Mutating a minibinder against an Hsp90 activator homologue

The target is the Activator of Hsp90 ATPase homologue 1/2-like C-terminal domain-containing protein from an uncultured bacterium.

Target sequence: MKEFYLFAIIFSMSALSALPGYSQTASQLVHEGMVKAPVNDVWMAMTTKAGLESWMTAHAEIELKIGGVMKTQYDPKGTVDDATAIHNTILSYDPLNMLSFKVSKFPEQFPFPNAIKEMWTVMYFEAKGEKETFVRIVCSGFSANDESVKMREFFQHGNAHTLQELQKRFSEPKK

Starting binder sequence: DDDDDDEEDEEQQKAMINFLEKMIKRAEADGGNPQDLHQIKAFKKMLEAVKKNPKAAKKYFFYLL

A model of the two together, with the target as the first chain:
Amino acid sequence: MKEFYLFAIIFSMSALSALPGYSQTASQLVHEGMVKAPVNDVWMAMTTKAGLESWMTAHAEIELKIGGVMKTQYDPKGTVDDATAIHNTILSYDPLNMLSFKVSKFPEQFPFPNAIKEMWTVMYFEAKGEKETFVRIVCSGFSANDESVKMREFFQHGNAHTLQELQKRFSEPKK
Amino acid sequence: DDDDDDEEDEEQQKAMINFLEKMIKRAEADGGNPQDLHQIKAFKKMLEAVKKNPKAAKKYFFYLL
């Protein structure tokens, strides 16, 4: 029964690393937070051109359907189809509850061109009364290889920033 | 002029610089296989852009969406 004792030790060590908005699993990242807005407003902020352009990106296009594409361009001088744009294909969605997507186009200079092909994202939205929404962002498909480990560290910062900007969108007037 | 936005941009710039310098050091230590050379070039280009313009860090954090 030596396997049981080793197994318990491994589990115990894993539990010590949990931080708010951060997952310790090597295969996954989790970021969570409260957004001070009704769930419909947060959903529209993620699923419409006007919504995405209000807080996240300079130019957006989105077709909200399975196999549809969310296109984003962060340079005001760029377009949603040029070499620096990012595309995410929608994998699944449940209005007001869940949106899942996967990067399907990235700039040539992106540092993780192989690891990104294995990753996908699920955003969960949960109404907390009439004026607040709990948001959970889950990135999956990370592996133990070096490119994927570095990419996981990169998304750890990127998803935290994304969530903070979404929270800011509904906490302060836009200028 | 909004002092909170400037301070937030500077903090994000510092965080991205620190991350990029860490990634460059790790990739250089691995001895220059083709994948590491691509990463080093990508990280150095991003680092140069972020050092020139504090706002560049914001868009690189969003590069995943």

All structures and mutation effects described here come from computational predictions, not from measurements.

1. What happens when the binder's first helix receives Glu8→Tyr? The variant is expected to bind about as well as the starting design, which remains the running best. Glu8 forms a salt bridge with target Lys168 but sits near the negative charge of target Glu165. Tyrosine exchanges both for a hydrogen bond to Glu165, so the gains and losses may cancel.

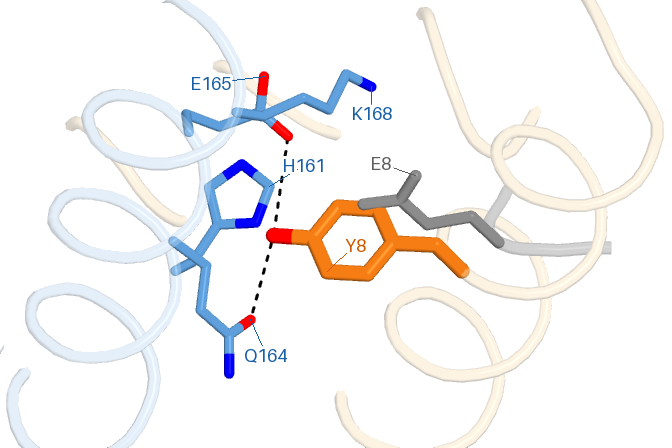
Glu8→Tyr, with the old side chain in gray, the new one in orange, and target His161, Gln164, Glu165 and Lys168 in blue. In every panel, a dashed line is a polar contact in that particular model; the discussion ignores those that don't recur across predictions.

2. How does Lys22→Gln, further along that helix, fare? Predicted binding is essentially unchanged, and lysine stays. Lys22 pairs with target Glu153, whereas glutamine finds no lasting partner. This salt bridge appears to contribute little, as is common when water competes for the charges.

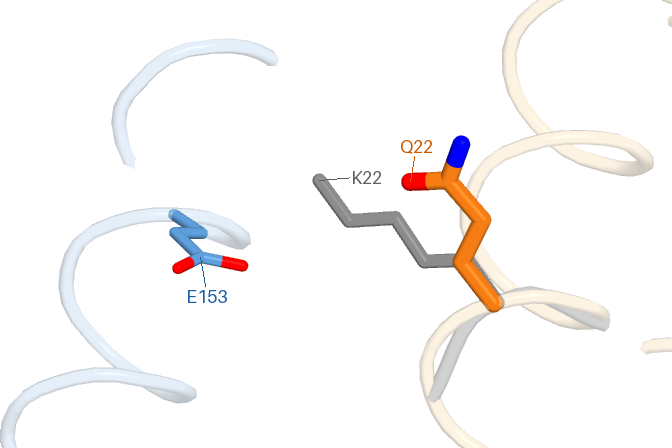
Lys22→Gln beside target Glu153.

3. What does Phe61→Ile do in the binder's C-terminal loop? It is expected to make a weaker binder and is dropped. The phenylalanine ring rests against target His157, Gly158 and His161, while the isoleucine variant cannot be placed reliably. A shorter side chain that branches next to the backbone may fit poorly here, though there is no dependable structure to show it.

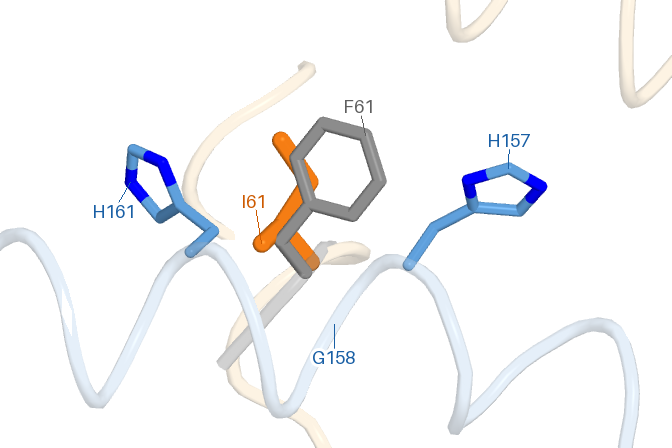
Phe61→Ile with target His157, Gly158 and His161.

4. What about Tyr63→Trp in the same loop? This variant is expected to be a stronger binder and becomes the running best. Tryptophan keeps tyrosine's contacts with target Ile86, Pro107, Phe110 and Phe154, and also reaches Gln109 and Pro111. Its larger ring system probably covers more of this mostly nonpolar surface.

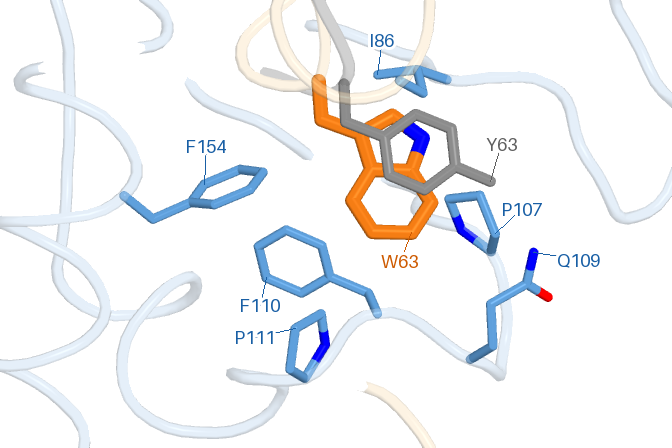
Tyr63→Trp among target Ile86, Pro107, Gln109, Phe110, Pro111 and Phe154.

5. Does shortening an acidic side chain, with Glu8→Asp, matter? The prediction hardly moves, so Glu8 remains. Aspartate preserves the salt bridge to target Lys168 and no longer sits close to target Glu165. Taken with the tyrosine result, this suggests a tolerant position.

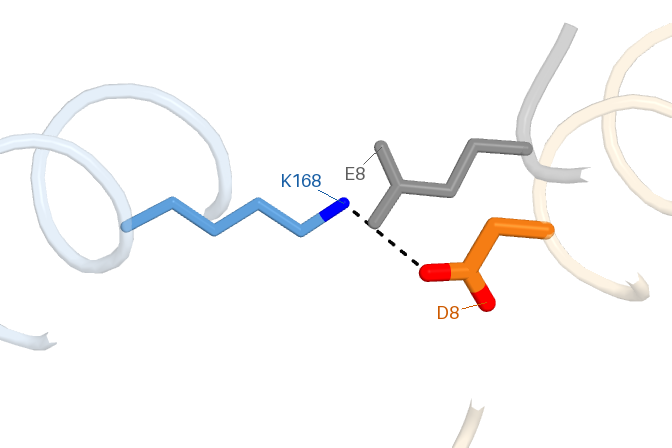
Glu8→Asp beside target Lys168.

6. How does the binder respond to Leu65→Asn at its C-terminus? Weaker binding is expected, and leucine is retained. Leu65 nestles against target Met56 and Phe101 while its backbone hydrogen-bonds to Thr72. Asparagine instead bonds to target Thr162. Its neighbors suffer too: binder Trp63 loses target Pro111 and Phe154, and binder Leu64 loses a backbone hydrogen bond to target Asn88. The hydrophobic leucine seems to anchor this end of the loop.

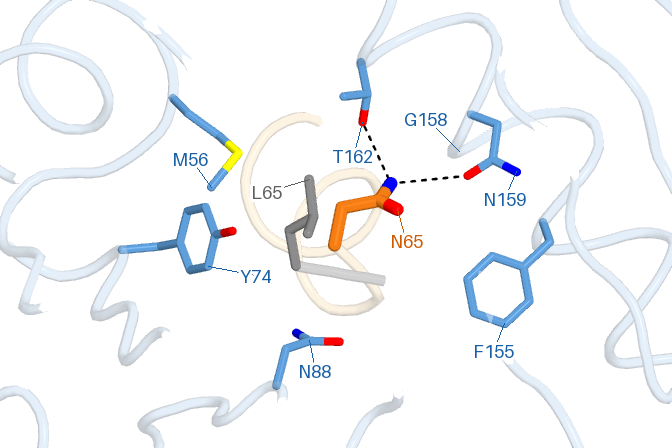
Leu65→Asn with target residues including Met56, Asn88 and Thr162.

7. What follows from Gln39→Glu in the second helix? The result is expected to be a stronger binder, and Glu39 joins Trp63 in the running best. Glutamine hydrogen-bonds to target Lys150 and the backbone of Pro111. Glutamate makes a salt bridge with that lysine and lies against target Phe112. Nearby, binder Gln35 takes over the bond to Pro111, and binder Asp36 also pairs with Lys150. Matching the lysine's positive charge is a plausible source of the gain.

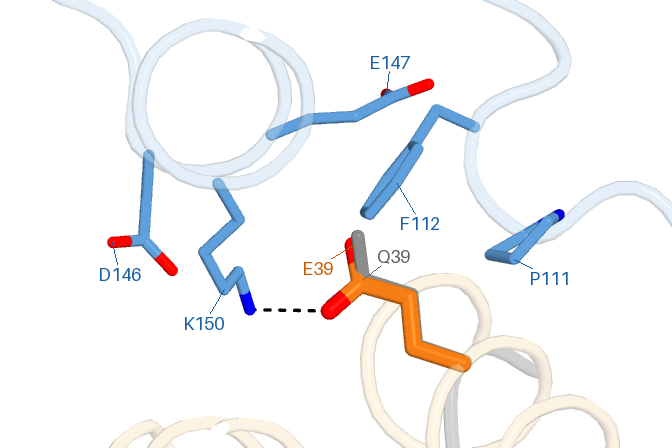
Gln39→Glu with target Pro111, Phe112, Asp146, Glu147 and Lys150.

8. What is the joint effect of Glu11→Ala and Ala15→Glu in the first helix and Leu64→Pro in the loop? Predicted binding strengthens, and all three are carried forward. Position 11 has no stable target contact before or after, while Glu15 adds a hydrogen bond to target His157. Pro64 keeps leucine's backbone bond to target Asn88 and its contact with Phe155, and adds Val103 and Ile116, although binder Trp63 loses target Gln109 and Pro111. Proline may usefully stiffen the loop, but the credit cannot be divided.

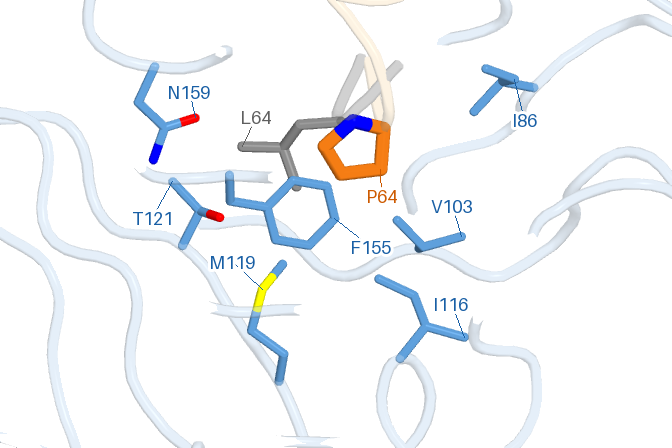
Leu64→Pro among target residues including Val103, Ile116 and Phe155.

9. Where do Glu21→Lys in the first helix and Asp36→Ser in the second lead? Expected binding stays level with the running best, and neither is kept. Position 21 does not engage the target with either charge. Asp36 is attracted to target Lys150 but lies near the like-charged Asp146, whereas serine only grazes the lysine. Removing an attraction and a repulsion together may leave the balance intact.

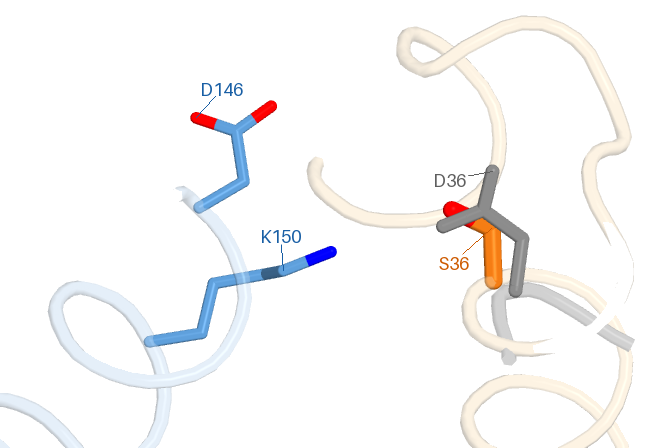
Asp36→Ser near target Asp146 and Lys150.

10. What comes of pairing Arg26→Leu in the first helix with Phe61→Gln? The pair is expected to give a stronger binder, which becomes the running best. Leu26 gives up arginine's salt bridges to target Asp146 and Glu153 and lies against Lys150 and Glu153, whose carbon stems can suit a nonpolar partner. Binder Met23, Ala27 and Asp30 gain contacts in the same area. Position 61 leaves target His157, Gly158 and His161 for Tyr74 and Ile86. The binder settles into a changed pose, and either mutation or both could be responsible.

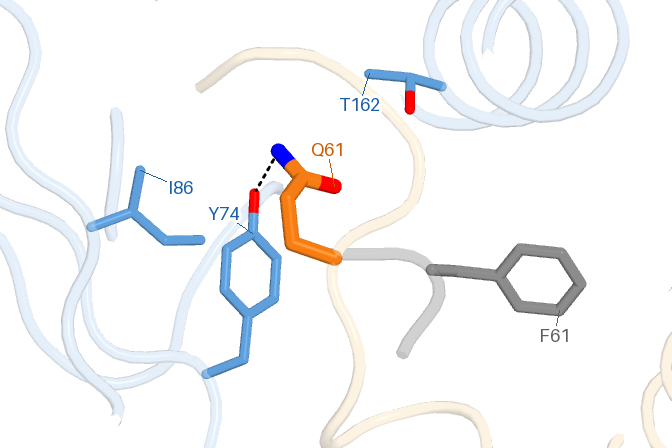
Phe61→Gln with target Tyr74, Ile86 and Thr162, the old binder overlaid on the new pose.

11. Do Lys59→Met in the third helix and Phe62→Lys in the loop make a difference? No clear change in affinity is predicted, so both are set aside. Position 59 moves from target Asp75 to Tyr74. Phe62 touches target Phe154, while lysine lies along Met56, Tyr74, Thr162 and Glu165 and hydrogen-bonds to the backbones of Trp55 and Met56. Binder Lys58 also ends up near target Lys168, and that repulsion may offset some of the new contacts.

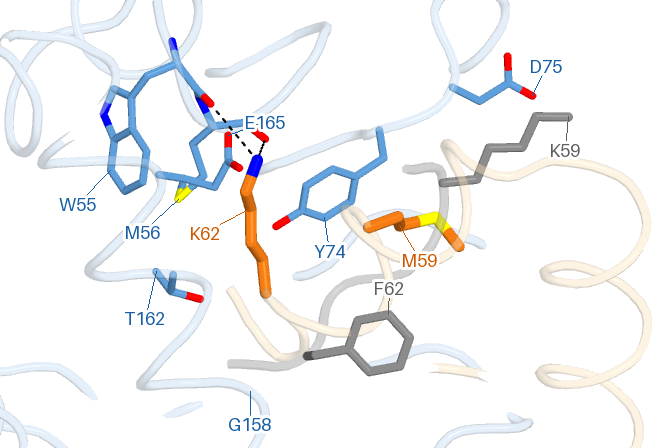
Phe62→Lys and Lys59→Met with target residues including Trp55, Met56, Tyr74 and Asp75.

12. How does the second helix take Glu39→Tyr, Lys45→Ile and Met46→His? This variant is expected to be a far weaker binder and is discarded. In the running best, Glu39 pairs with target Lys150 and touches Pro111 and Phe112, binder Met46 also rests on Pro111, and Lys45 has no regular partner. The mutated binder has no trustworthy modelled position, and this variant alone cannot show which mutation does the damage.

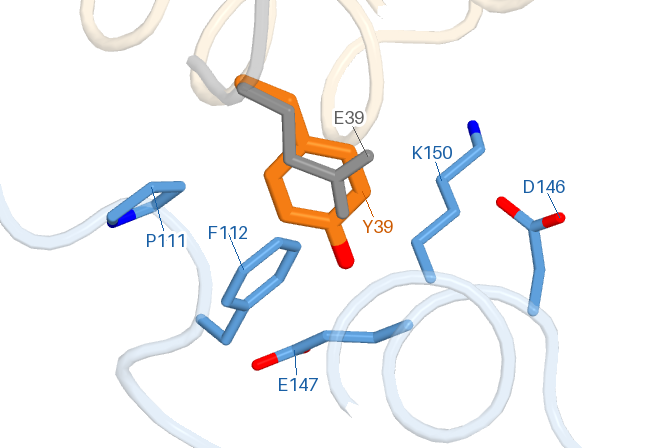
Glu39→Tyr with target Pro111, Phe112, Asp146, Glu147 and Lys150.

13. What if Ala42→Ser, in the second helix, accompanies Lys59→Met and Phe62→Lys? Modelled binding is comparable to that of the running best, which stands. Serine keeps alanine's contact with target Pro111 and adds a hydrogen bond to the backbone of Gln109. Met59 again meets target Tyr74, and Lys62 bonds to the backbone of target Met56. Since those two are neutral as a pair, serine seems to add little, perhaps because its new bond merely replaces one to water.

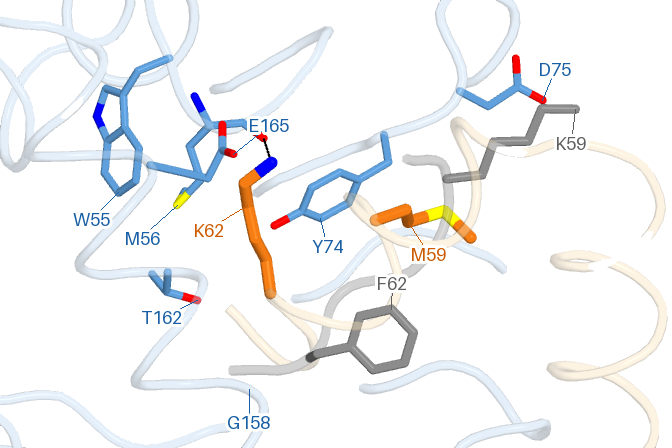
Phe62→Lys and Lys59→Met near target Met56, Tyr74, Asp75 and Glu165.

14. And what does Lys59→Met do alone? It is expected to bind neither more nor less tightly, and is not adopted. Lysine's contact with target Asp75 gives way to a faint brush against Tyr74, which suggests that the interface depends little on either.

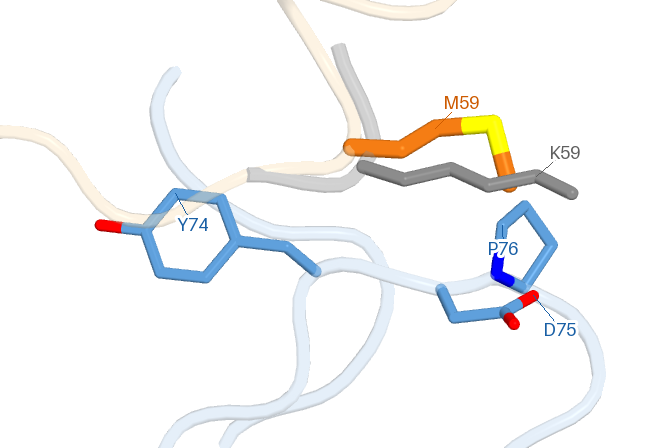
Lys59→Met beside target Tyr74, Asp75 and Pro76.

15. How do Ala27→Met, Gln35→Lys and Gln61→Val work out together? A much weaker binder is predicted, and none is kept. Met27 adds target Phe112 to alanine's contact with Lys150, and Val61 touches target Tyr74 and Ile86 just as glutamine does. Lys35 gains a salt bridge to target Glu147 but loses glutamine's hydrogen bond to the Pro111 backbone. Elsewhere, binder His38 loses its bond to the backbone of target Phe110, and binder Leu26 and Asp30 stop packing against target Lys150 and Asp146, respectively. The first two helices may sit less well, though no single mutation can be blamed.

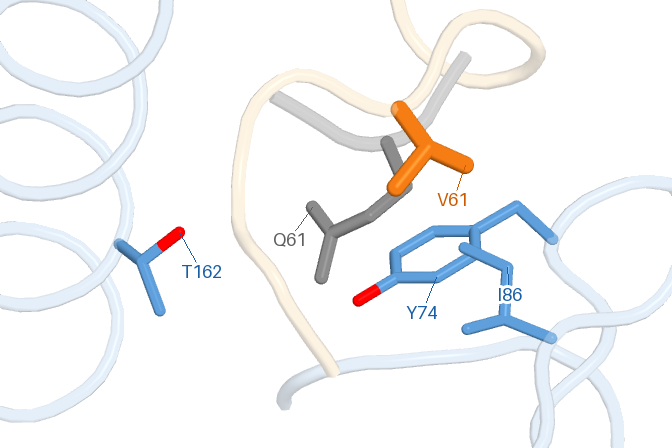
Gln61→Val with target Tyr74, Ile86 and Thr162.

16. What does Glu39→Tyr do by itself? The variant is expected to be a far weaker binder, so glutamate stays. This mutation is therefore enough to produce the kind of drop seen in variant 12, and again the binder cannot be placed with confidence. Tyrosine cannot form the salt bridge with target Lys150, and its ring may be too bulky for the space beside Pro111 and Phe112.

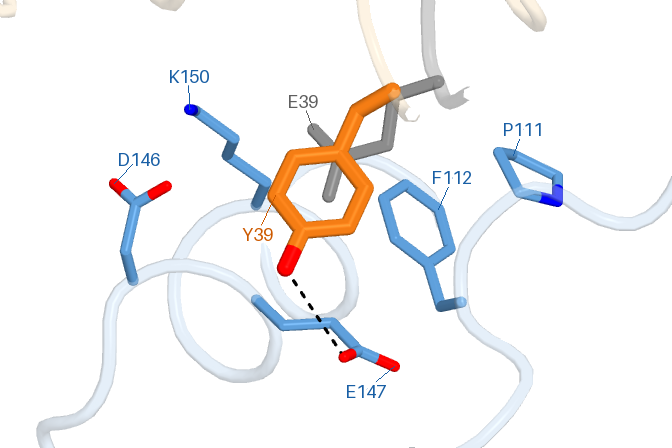
Glu39→Tyr near target Pro111, Phe112 and Lys150.

17. What happens with Gln35→Glu and Lys45→Asn in the second helix? Predicted binding falls sharply, and the running best is unchanged. Position 45 has no persistent target contact in either form. Glu35 hydrogen-bonds to target Asn114 in place of the Pro111 backbone and brings a negative charge next to Glu147. Binder Ala27 and Asp30 also lose their packing. Position 35 is the likelier cause, since charged glutamate cannot donate a hydrogen bond to a backbone carbonyl, but it is not tested alone.

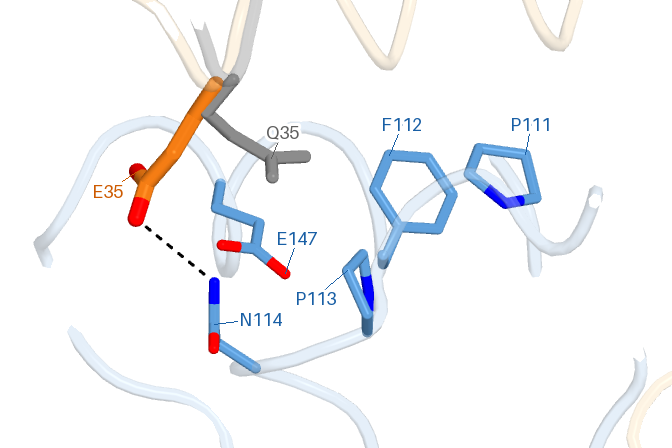
Gln35→Glu with target Pro111, Phe112, Pro113, Asn114 and Glu147.

18. What is the effect of restoring two original loop residues, with Gln61→Phe and Pro64→Leu? The variant is expected to be a weaker binder and is dropped. Position 61 trades target Tyr74 and Ile86 for His161. Leu64 keeps target Phe155 but loses proline's contacts with Met119 and Cys139 and the backbone bond to Asn88. This supports Gln61 and Pro64 as a pair, without separating their contributions.

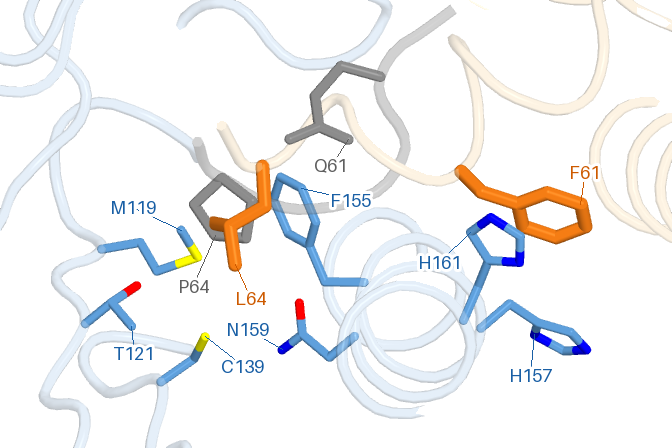
Pro64→Leu and Gln61→Phe with target residues including Met119, Cys139, Phe155 and His161.

The overall best is variant 10, which carries Glu11→Ala, Ala15→Glu, Arg26→Leu, Gln39→Glu, Phe61→Gln, Tyr63→Trp and Leu64→Pro. It is expected to be a far stronger binder than the starting design, and its interface is modelled with confidence.

Final binder sequence: DDDDDDEEDEAQQKEMINFLEKMIKLAEADGGNPQDLHEIKAFKKMLEAVKKNPKAAKKYQFWPL

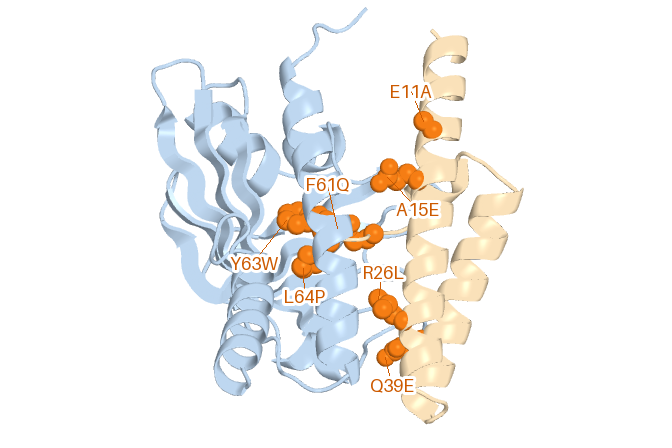
The final complex, with the target in pale blue, the binder in pale orange, and side chains that differ from the start as orange spheres.

The predictions favor a binder that engages this target in two areas. One takes the hydrophobic end of the binder's loop, with a large aromatic at 63, proline at 64 and leucine at 65. In the final model, Trp63 has different partners than it does in variant 4, including target Met56, Phe101, Met123 and Ile137. The backbones of Pro64 and Leu65 hydrogen-bond to target Asn88 and Thr72, respectively. Pro64 and the nearby Gln61 are supported only in combination with other mutations.

The other area lies around target Lys150 and the loop from Phe110 to Pro113. Here the predictions favor glutamate at binder position 39 to pair with the lysine, and probably a neutral hydrogen-bond donor such as glutamine at 35. Binder Phe19, Met23, Leu26 and Phe43 supply nonpolar packing in the model, though none is tested alone.

The changes to avoid, on these predictions, are tyrosine at binder position 39, a polar residue like asparagine at 65 and isoleucine at 61. Either charge at 35 is also suspect. Positions 8, 21, 22, 36, 42, 59 and 62 tolerate the substitutions tried, even when salt bridges or hydrogen bonds come and go, so an added contact does not by itself mean stronger predicted binding.